Student: The target is a DUF5082 domain-containing protein from Bacillaceae.

Its sequence is: MSLFYYYGLLKEKREQLQRLKDCDSKLHRNQQELSGYRKMIESPELSAQTWQGTLANSFNEIRHEGMLHYFNDIEINQFHEVFSILTSKMQQTRSEIESIEHIIQIMQLEEKNSEHQK

The starting minibinder is: MDEKELEELRKEKAALALWIIAAYFFLFKLRTRIKKALKYAPDDLDPEEYENIERKLDKSERMMIKFLEQLLELIEKAEKRKEEEDEDLRRRER

In silico complex, binder last:
């Protein structure tokens, strides 16, 4: 395999890393926007004059233990899982880039040694 | 029930209905934005990891829709109970 092949592969991996960074940035912006919606989920308050006893308790339980619970799960846990996957893939891609750079360095050194033994 | 009380009940029902509608739009917006962001890197993610992310989000969306439907049912129950109380009161006053 030639240096030309490895330079091509290096370019592809560097472009891959940039796409992963862009995706990560967009998802962080989406998480920030999501955080602004928490107050909407807890509004409006139930009027004591309209709601009584078990109906009020059931409504608030579903809003807090159901809706808000899943909102928090998405905002915190699901986004964390996605960021962990992206971070792991970016780290893997960086390691691949470093390996390709090392191969290129060795091949360049071997080419220099061959020229010296004329 | 007087006109003022009836108007306050209508306002509360309208506010709760708008809240449910806003929650549906929020879920649609969230799903659309996450899928759009992942589309910029679909070839770089393991297909299984991408499908797992989407599956979890779809499950959470389905659960939240189920809860919204339950909340709508509770709004209807609260209305029905209030109507029954008003009808009983009118019968006693006749």
């Amino acid at each position: 395999m030639s240096l030309f092949y490895y330079y091509g592969l290096l370019k592809e991996k560097r472009e891959q890393l940039q796409r992963l960074k862009d995706c990560d940035s967009k998802l962080h912006r989406n998480q920030q926007e999501l955080s602004g919606y928490r107050k909407m989920i807890e509004s409006p308050e139930l009027s004591a004059q309209t709601w009584q006893g078990t109906l009020a308790n059931s409504f608030n339980e579903i809003r807090h233990e159901g809706m808000l619970h899943y909102f928090n799960d998405i905002e915190i846990n699901q986004f964390h899982e996605v960021f962990s996957i992206l971070t792991s893939k970016m780290q893997q891609t960086r390691s691949e880039i470093e390996s390709i750079e090392h191969i290129i360095q060795i091949m360049q050194l071997e080419e220099k040694n061959s020229e010296h033994q004329k | 029930m007087d006109e003022k009380e009836l108007e306050e009940l209508r306002k509360e029902k309208a506010a709760l209905a708008l809240w449910i509608i806003a929650a549906y739009f929020f879920l649609f917006k969230l799903r659309t934005r996450i899928k759009k962001a992942l589309k910029y890197a679909p070839d770089d993610l393991d297909p299984e990891e991408y499908e797992n992310i989407e599956r979890k989000l779809d499950k959470s969306e389905r659960m939240m829709i189920k809860f919204l439907e339950q909340l709508l049912e509770l709004i209807e129950k609260a209305e029905k109970r209030k109507e029954e109380e008003d009808e009983d009161l009118r019968r006693r006053e006749r």

Tutor: Nothing here is measured in a lab: the structures are predicted, and each effect is judged by the prediction model's score for the interface.

Student: The first round makes Leu68Tyr in the binder's second helix, where the leucine rests against target Met67. What happens?

Tutor: The mutant is inferior by the score, so the starting design remains the baseline. The tyrosine finds no steady partner, and binder Trp19 loses target Arg63. A larger ring with a polar tip may fit poorly here.

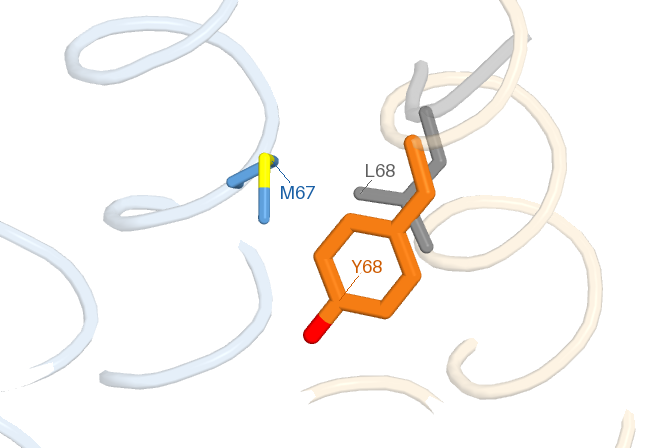
Leu68Tyr beside target Met67, with the old side chain gray, the new one orange and target residues blue. Each close-up shows one of several predicted models, with close polar atoms joined by dashes; the discussion ignores those that don't recur across predictions.

Student: What about Ala41Gln + Leu74Phe + Arg81Ile? In the loop, binder Ala41 touches target Cys23. Binder Leu74 meets target Trp51, Ser58 and Phe59, while binder Arg81 touches target Leu55 and hydrogen-bonds to the backbone of target Gln52.

Tutor: The score is about level, and the baseline stays. Glutamine keeps target Cys23, phenylalanine shifts to target Leu55 and Ser58, and isoleucine retains only target Leu55. Either these sites are tolerant or the effects cancel.

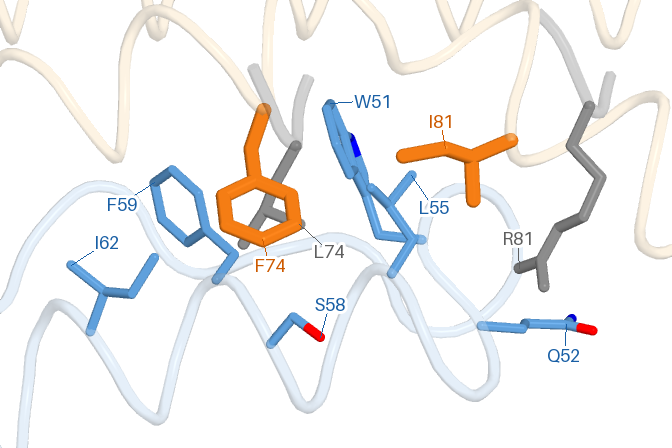
Leu74Phe and Arg81Ile near target Trp51, Gln52, Leu55, Ser58 and Phe59.

Student: And Glu85Asp, late in the second helix, where the glutamate only grazes target Gln52?

Tutor: It makes little difference and is not kept. The shorter aspartate has no steady target contact, which suggests a peripheral position.

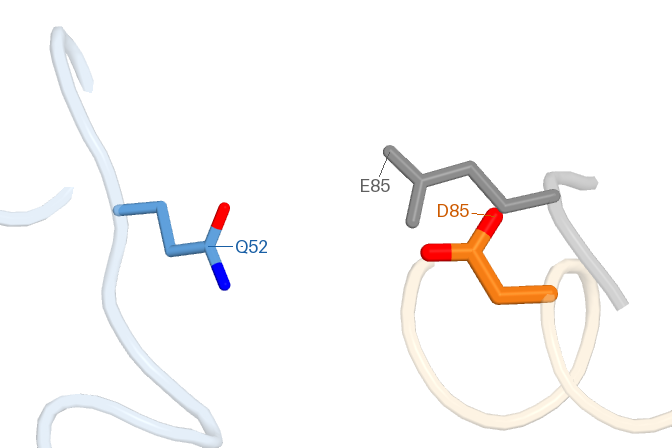
Glu85Asp near target Gln52.

Student: Next is Phe26Tyr + Met63Tyr. Binder Phe26, in the first helix, sits among target Leu34, Tyr37, Met40 and Phe71, and binder Met63 lies against target Tyr70.

Tutor: By the score this pair is inferior, and it is dropped. Binder Tyr26 keeps only target Tyr37, while binder Tyr63 still meets target Tyr70. A hydroxyl may be unwelcome in the oily patch around position 26, though neither mutation is tested alone.

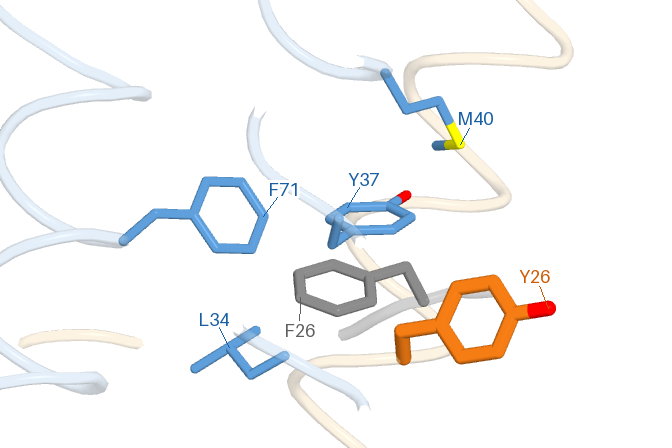
Phe26Tyr with target Leu34, Tyr37, Met40 and Phe71.

Student: How does Phe67Ala + Leu71Met fare? In the second helix, binder Phe67 covers target Ile62, Gly66, Met67 and Tyr70, and binder Leu71 touches target Phe59 and Ile62.

Tutor: It is superior by the score and becomes the baseline. Alanine touches just target Gly66 and Met67, while methionine keeps the leucine's partners and adds target Arg63 and Met67. Removing the ring may make room for the flexible methionine one turn away, but the credit belongs to the pair.

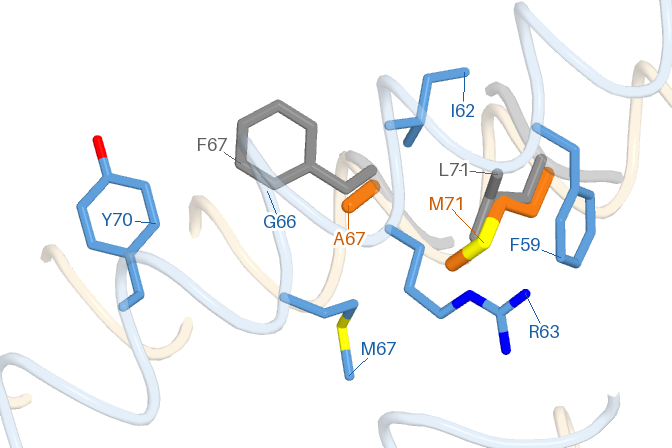
Phe67Ala and Leu71Met with target Phe59, Ile62, Arg63, Gly66, Met67 and Tyr70.

Student: Then comes Lys29Ile + Met64Glu. Binder Lys29 forms a salt bridge with target Glu33, and binder Met64 nestles against target Met67, Tyr70 and Phe71.

Tutor: The result is inferior by the score and is set aside. Isoleucine loses the bridge. Glutamate stays beside target Met67 and Tyr70 and hydrogen-bonds to the backbone of target Phe71. Either the missing charge pair or a carboxylate among hydrophobic side chains could be costly.

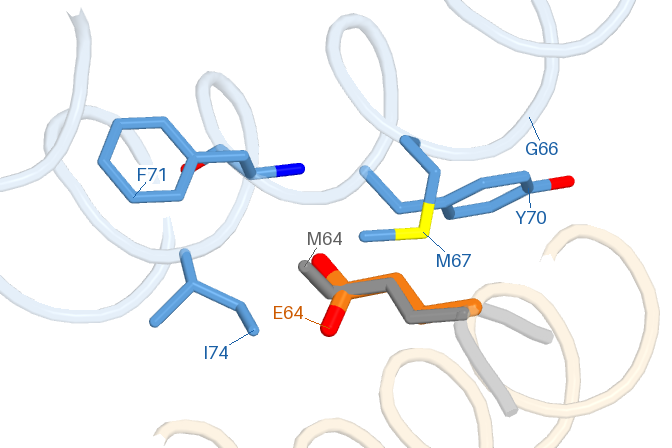
Met64Glu with target Met67, Tyr70 and Phe71.

Student: What of Phe26Met + Gln70Phe + Ile75Val? Binder Phe26 occupies its hydrophobic patch, binder Gln70 touches target Ile62, and binder Ile75 touches target Trp51.

Tutor: They roughly tie with the baseline, which stands. Methionine meets target Tyr37, Ile41 and Phe71, and the other two positions keep their partners. Position 26 seems not to need a ring.

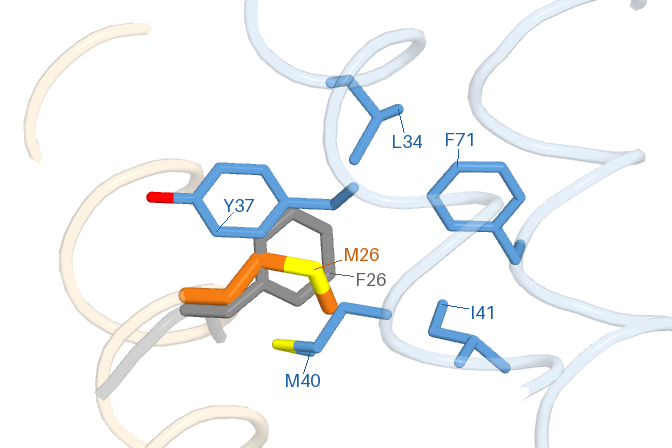
Phe26Met with target Leu34, Tyr37, Met40, Ile41 and Phe71.

Student: Phe26Leu + Ala37Asn changes that phenylalanine again, along with a first-helix alanine that touches target Leu27.

Tutor: Again the score hardly moves, and neither is kept. Leucine contacts target Tyr37 and Met40. Asparagine touches target Lys26 and Leu27 and hydrogen-bonds to target Asn30, with no evident net benefit.

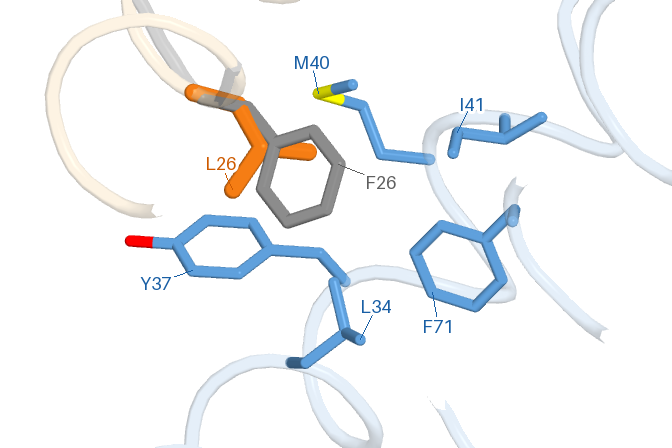
Phe26Leu with target Leu34, Tyr37, Met40 and Phe71.

Student: What does Ala37Asn do alone, at that spot beside target Leu27?

Tutor: It scores about the same, so the baseline holds. The asparagine touches target Lys26 and again bonds to target Asn30. That bond may merely replace one to water. Taken with the previous round, this suggests Phe26Leu is roughly neutral too.

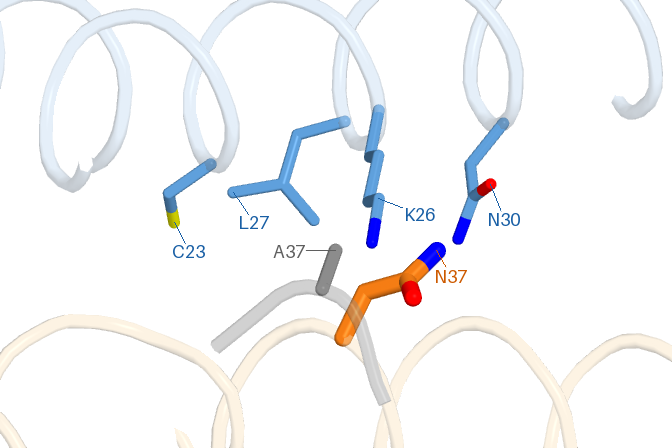
Ala37Asn with target Cys23, Lys26, Leu27 and Asn30.

Student: And Ile75Val alone, where the isoleucine leans on target Trp51?

Tutor: It is another tie, and isoleucine stays. Valine still reaches target Trp51, so a smaller branched side chain appears sufficient, even though binder Leu16 loses target Leu46 and Phe59.

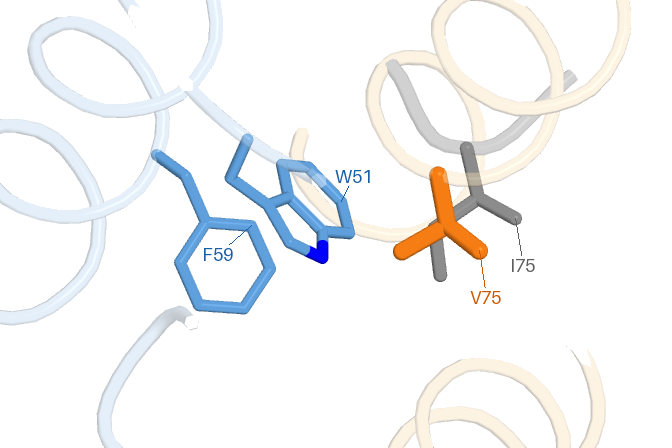
Ile75Val with target Trp51 and Phe59.

Student: Now Phe26Leu + Asn52Arg. Besides the ring in the hydrophobic patch, this replaces a second-helix asparagine that hydrogen-bonds to target Glu81.

Tutor: The score is essentially unchanged, and the baseline remains. Leucine meets target Tyr37, Met40 and Ile41, and arginine makes a salt bridge with target Glu81. Trading one polar link for another apparently adds little.

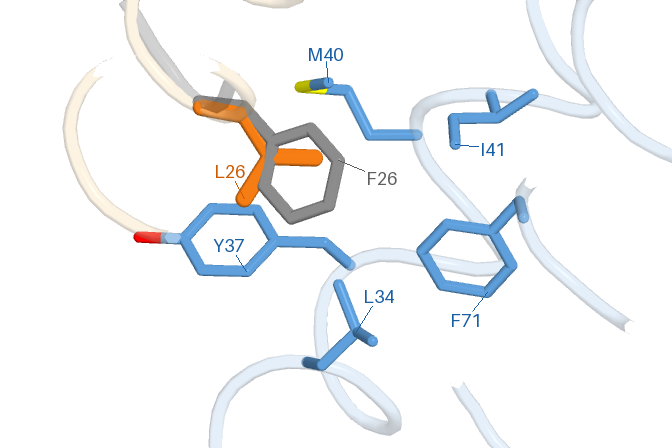
Phe26Leu with target Tyr37, Met40, Ile41 and Phe71.

Student: What about Glu49Asp, which shortens a second-helix side chain lying against target Ile85?

Tutor: It comes out even and is not adopted. Aspartate keeps both the charge and that contact, which may explain the tie. Binder Leu45 picks up target Leu86 and Lys89 without a clear payoff.

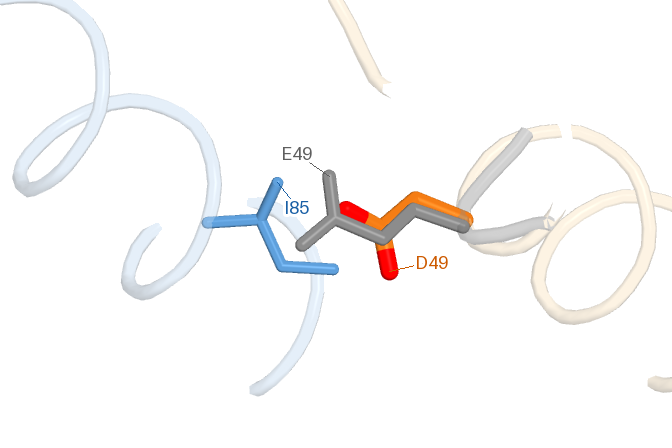
Glu49Asp beside target Ile85.

Student: Next is Ala23Ile + Phe26Leu + Arg81Glu. Binder Ala23 scarcely reaches target Met40 and Met67, one turn from binder Phe26 in its patch. Binder Arg81 hydrogen-bonds to target Gln52 and touches target Leu55.

Tutor: This trio is superior by the score, and all three enter the baseline. Isoleucine settles against target Met67, leucine meets target Tyr37 and Met40, and glutamate keeps only target Leu55. Binder Ala22 also gains target Met40, and binder Glu49 bridges to target Lys89. Isoleucine plausibly fills hydrophobic space that alanine leaves empty, but this round cannot separate the three.

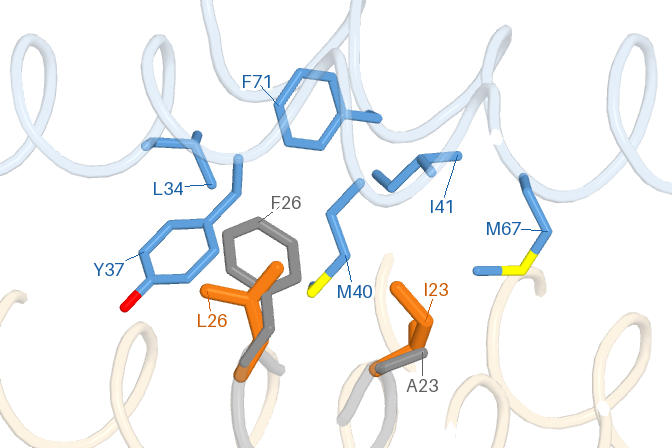
Ala23Ile and Phe26Leu with target Tyr37, Met40, Met67 and Phe71.

Student: How about Lys29Arg + Lys56Arg + Leu74Ala? The lysines pair with target Glu33 and Glu81 respectively, and the leucine contacts target Trp51, Ser58 and Phe59.

Tutor: The combination is inferior by the score and is discarded. Both bridges survive, and binder Arg56 adds another to target Asp73, but alanine only brushes target Leu55. Lost packing against the aromatic rings is a likely cause, although it is not isolated.

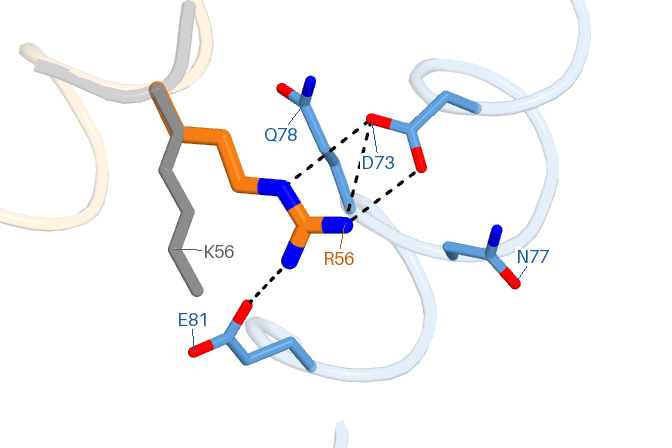
Lys56Arg with target Asp73, Asn77, Gln78 and Glu81.

Student: Glu81Arg restores the binder's original residue where its glutamate now touches target Leu55. Does that matter?

Tutor: Hardly at all by the score, so glutamate stays. Arginine touches the same leucine, and binder Ala22 loses target Met40. Since Phe26Leu also looks neutral, Ala23Ile is by inference the likeliest source of the trio's gain.

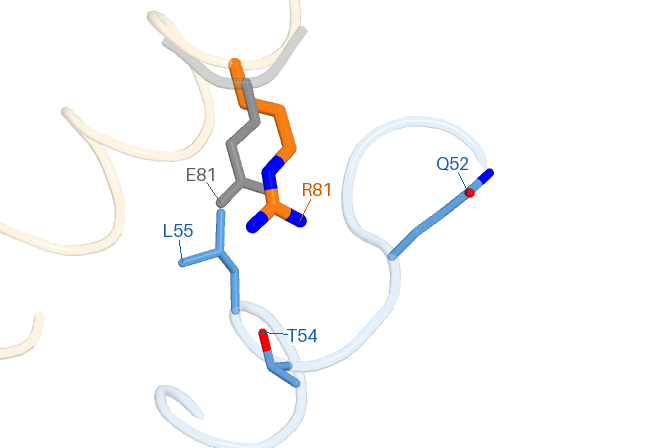
Binder Glu81Arg with target Gln52, Thr54 and Leu55.

Student: What happens with Asp44Ser + Met64Phe + Lys77Arg? In the loop, binder Asp44 bridges to target Arg19, hydrogen-bonds to target Gln16 and touches target Leu20. Binder Met64 meets target Met67, Tyr70 and Phe71, and binder Lys77 lies on target Leu55.

Tutor: Inferior by the score, this set is left behind. Serine keeps target Leu20 and gains a backbone hydrogen bond with target Lys89, but loses the bridge. Phenylalanine contacts target Ile41 and Met67, leaving both aromatic partners, and arginine only skims target Leu55. The lost bridge or an oversized ring could be responsible.

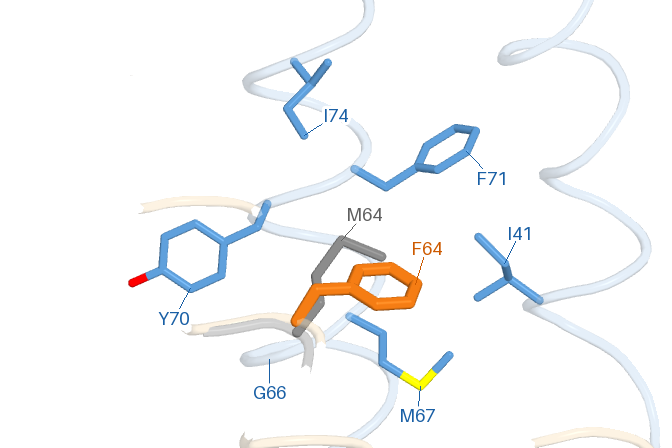
Met64Phe with target Ile41, Met67, Tyr70 and Phe71.

Student: And Ala67Val + Leu68Glu? Binder Ala67 sits against target Gly66 and Met67, and binder Leu68 touches that same methionine.

Tutor: This one is far inferior by the score, and the baseline holds. Valine adds target Tyr70, but glutamate has no steady target contact, and binder Lys29 loses its bridge to target Glu33. With the Leu68Tyr result, this suggests position 68 tolerates polar groups poorly, though crowding by valine may contribute.

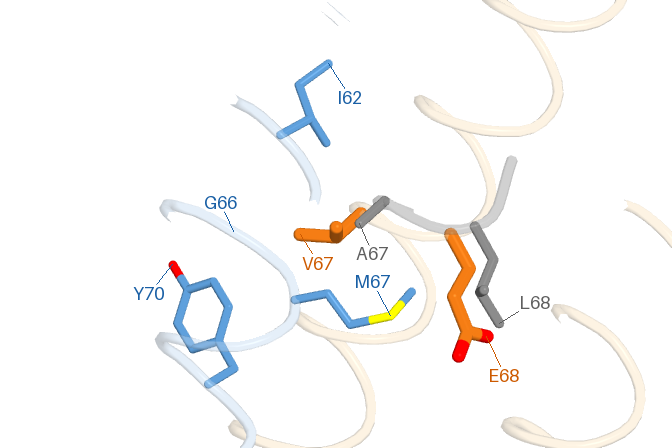
Ala67Val and Leu68Glu with target Ile62, Gly66, Met67 and Tyr70.

Student: Ala22Val + Leu30Arg alters the first helix, where the alanine touches target Met40 and the leucine touches target Leu34 and Ile74. What follows?

Tutor: The pair proves inferior by the score and is not kept. Valine makes only glancing contact with target Met40. Arginine keeps target Leu34 and bridges to target Glu33, but binder Lys29 loses that partner, and binder Ile23 loses target Met67. The arginine may simply displace an existing bridge while giving up hydrophobic packing.

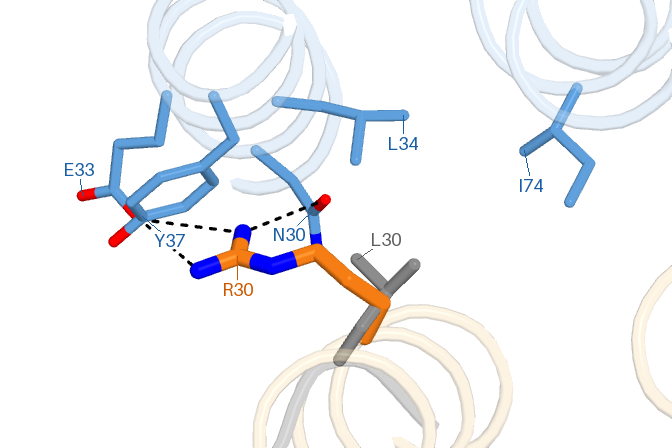
Leu30Arg with target Glu33, Leu34 and Ile74.

Student: What about Met64Ile, at the methionine facing target Met67, Tyr70 and Phe71?

Tutor: By the score it is superior, and it becomes the baseline. Isoleucine keeps the same partners. Binder Ile23 gains target Phe71, binder Trp19 shifts its packing from target Met40 and Ile41 to target Arg63 and Met67, and binder Leu68 loses target Met67. A compact, less flexible hydrophobic side chain may seat the helices better, though its own contacts do not explain the gain.

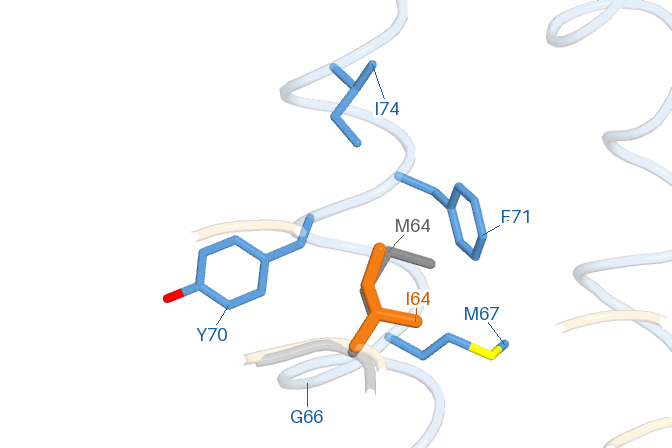
Met64Ile with target Met67, Tyr70 and Phe71.

Student: Which design is best overall?

Tutor: The one carrying Ala23Ile + Phe26Leu + Met64Ile + Phe67Ala + Leu71Met + Arg81Glu. It is far superior to the start by the score, and its interface is predicted with confidence.

Its sequence is: MDEKELEELRKEKAALALWIIAIYFLLFKLRTRIKKALKYAPDDLDPEEYENIERKLDKSERMIIKALEQMLELIEKAEKEKEEEDEDLRRRER

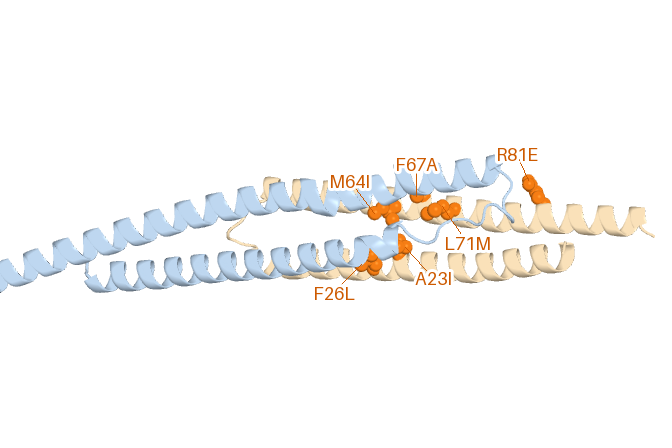
The whole final complex, with the target pale blue, the binder pale orange and side chains that differ from the start as orange spheres.

Student: So what does this target want from a binder?

Tutor: The predictions favor aliphatic packing around target Met40, Met67, Tyr70 and Phe71. On the binder, that means isoleucine at 64, probably isoleucine at 23, and a small alanine at 67 paired with methionine at 71. Position 26 accepts phenylalanine, methionine or leucine. Only the gain at 64 comes from a lone mutation.

Around that center, the favored designs keep binder Trp19 and leucines at 30 and 68, with hydrophobic side chains at 74 and 75 facing target Trp51 and Phe59. They also keep binder Lys29, Asp44 and Lys56 paired with target Glu33, Arg19 and Glu81 respectively. Extra polar links at binder positions 37 and 52 bring no predicted benefit.

The predictions disfavor tyrosine at binder position 68. Less certainly, because these mutations come in combinations, they favor avoiding charges at 30, 64 and 68, tyrosine at 26, phenylalanine at 64 and alanine at 74.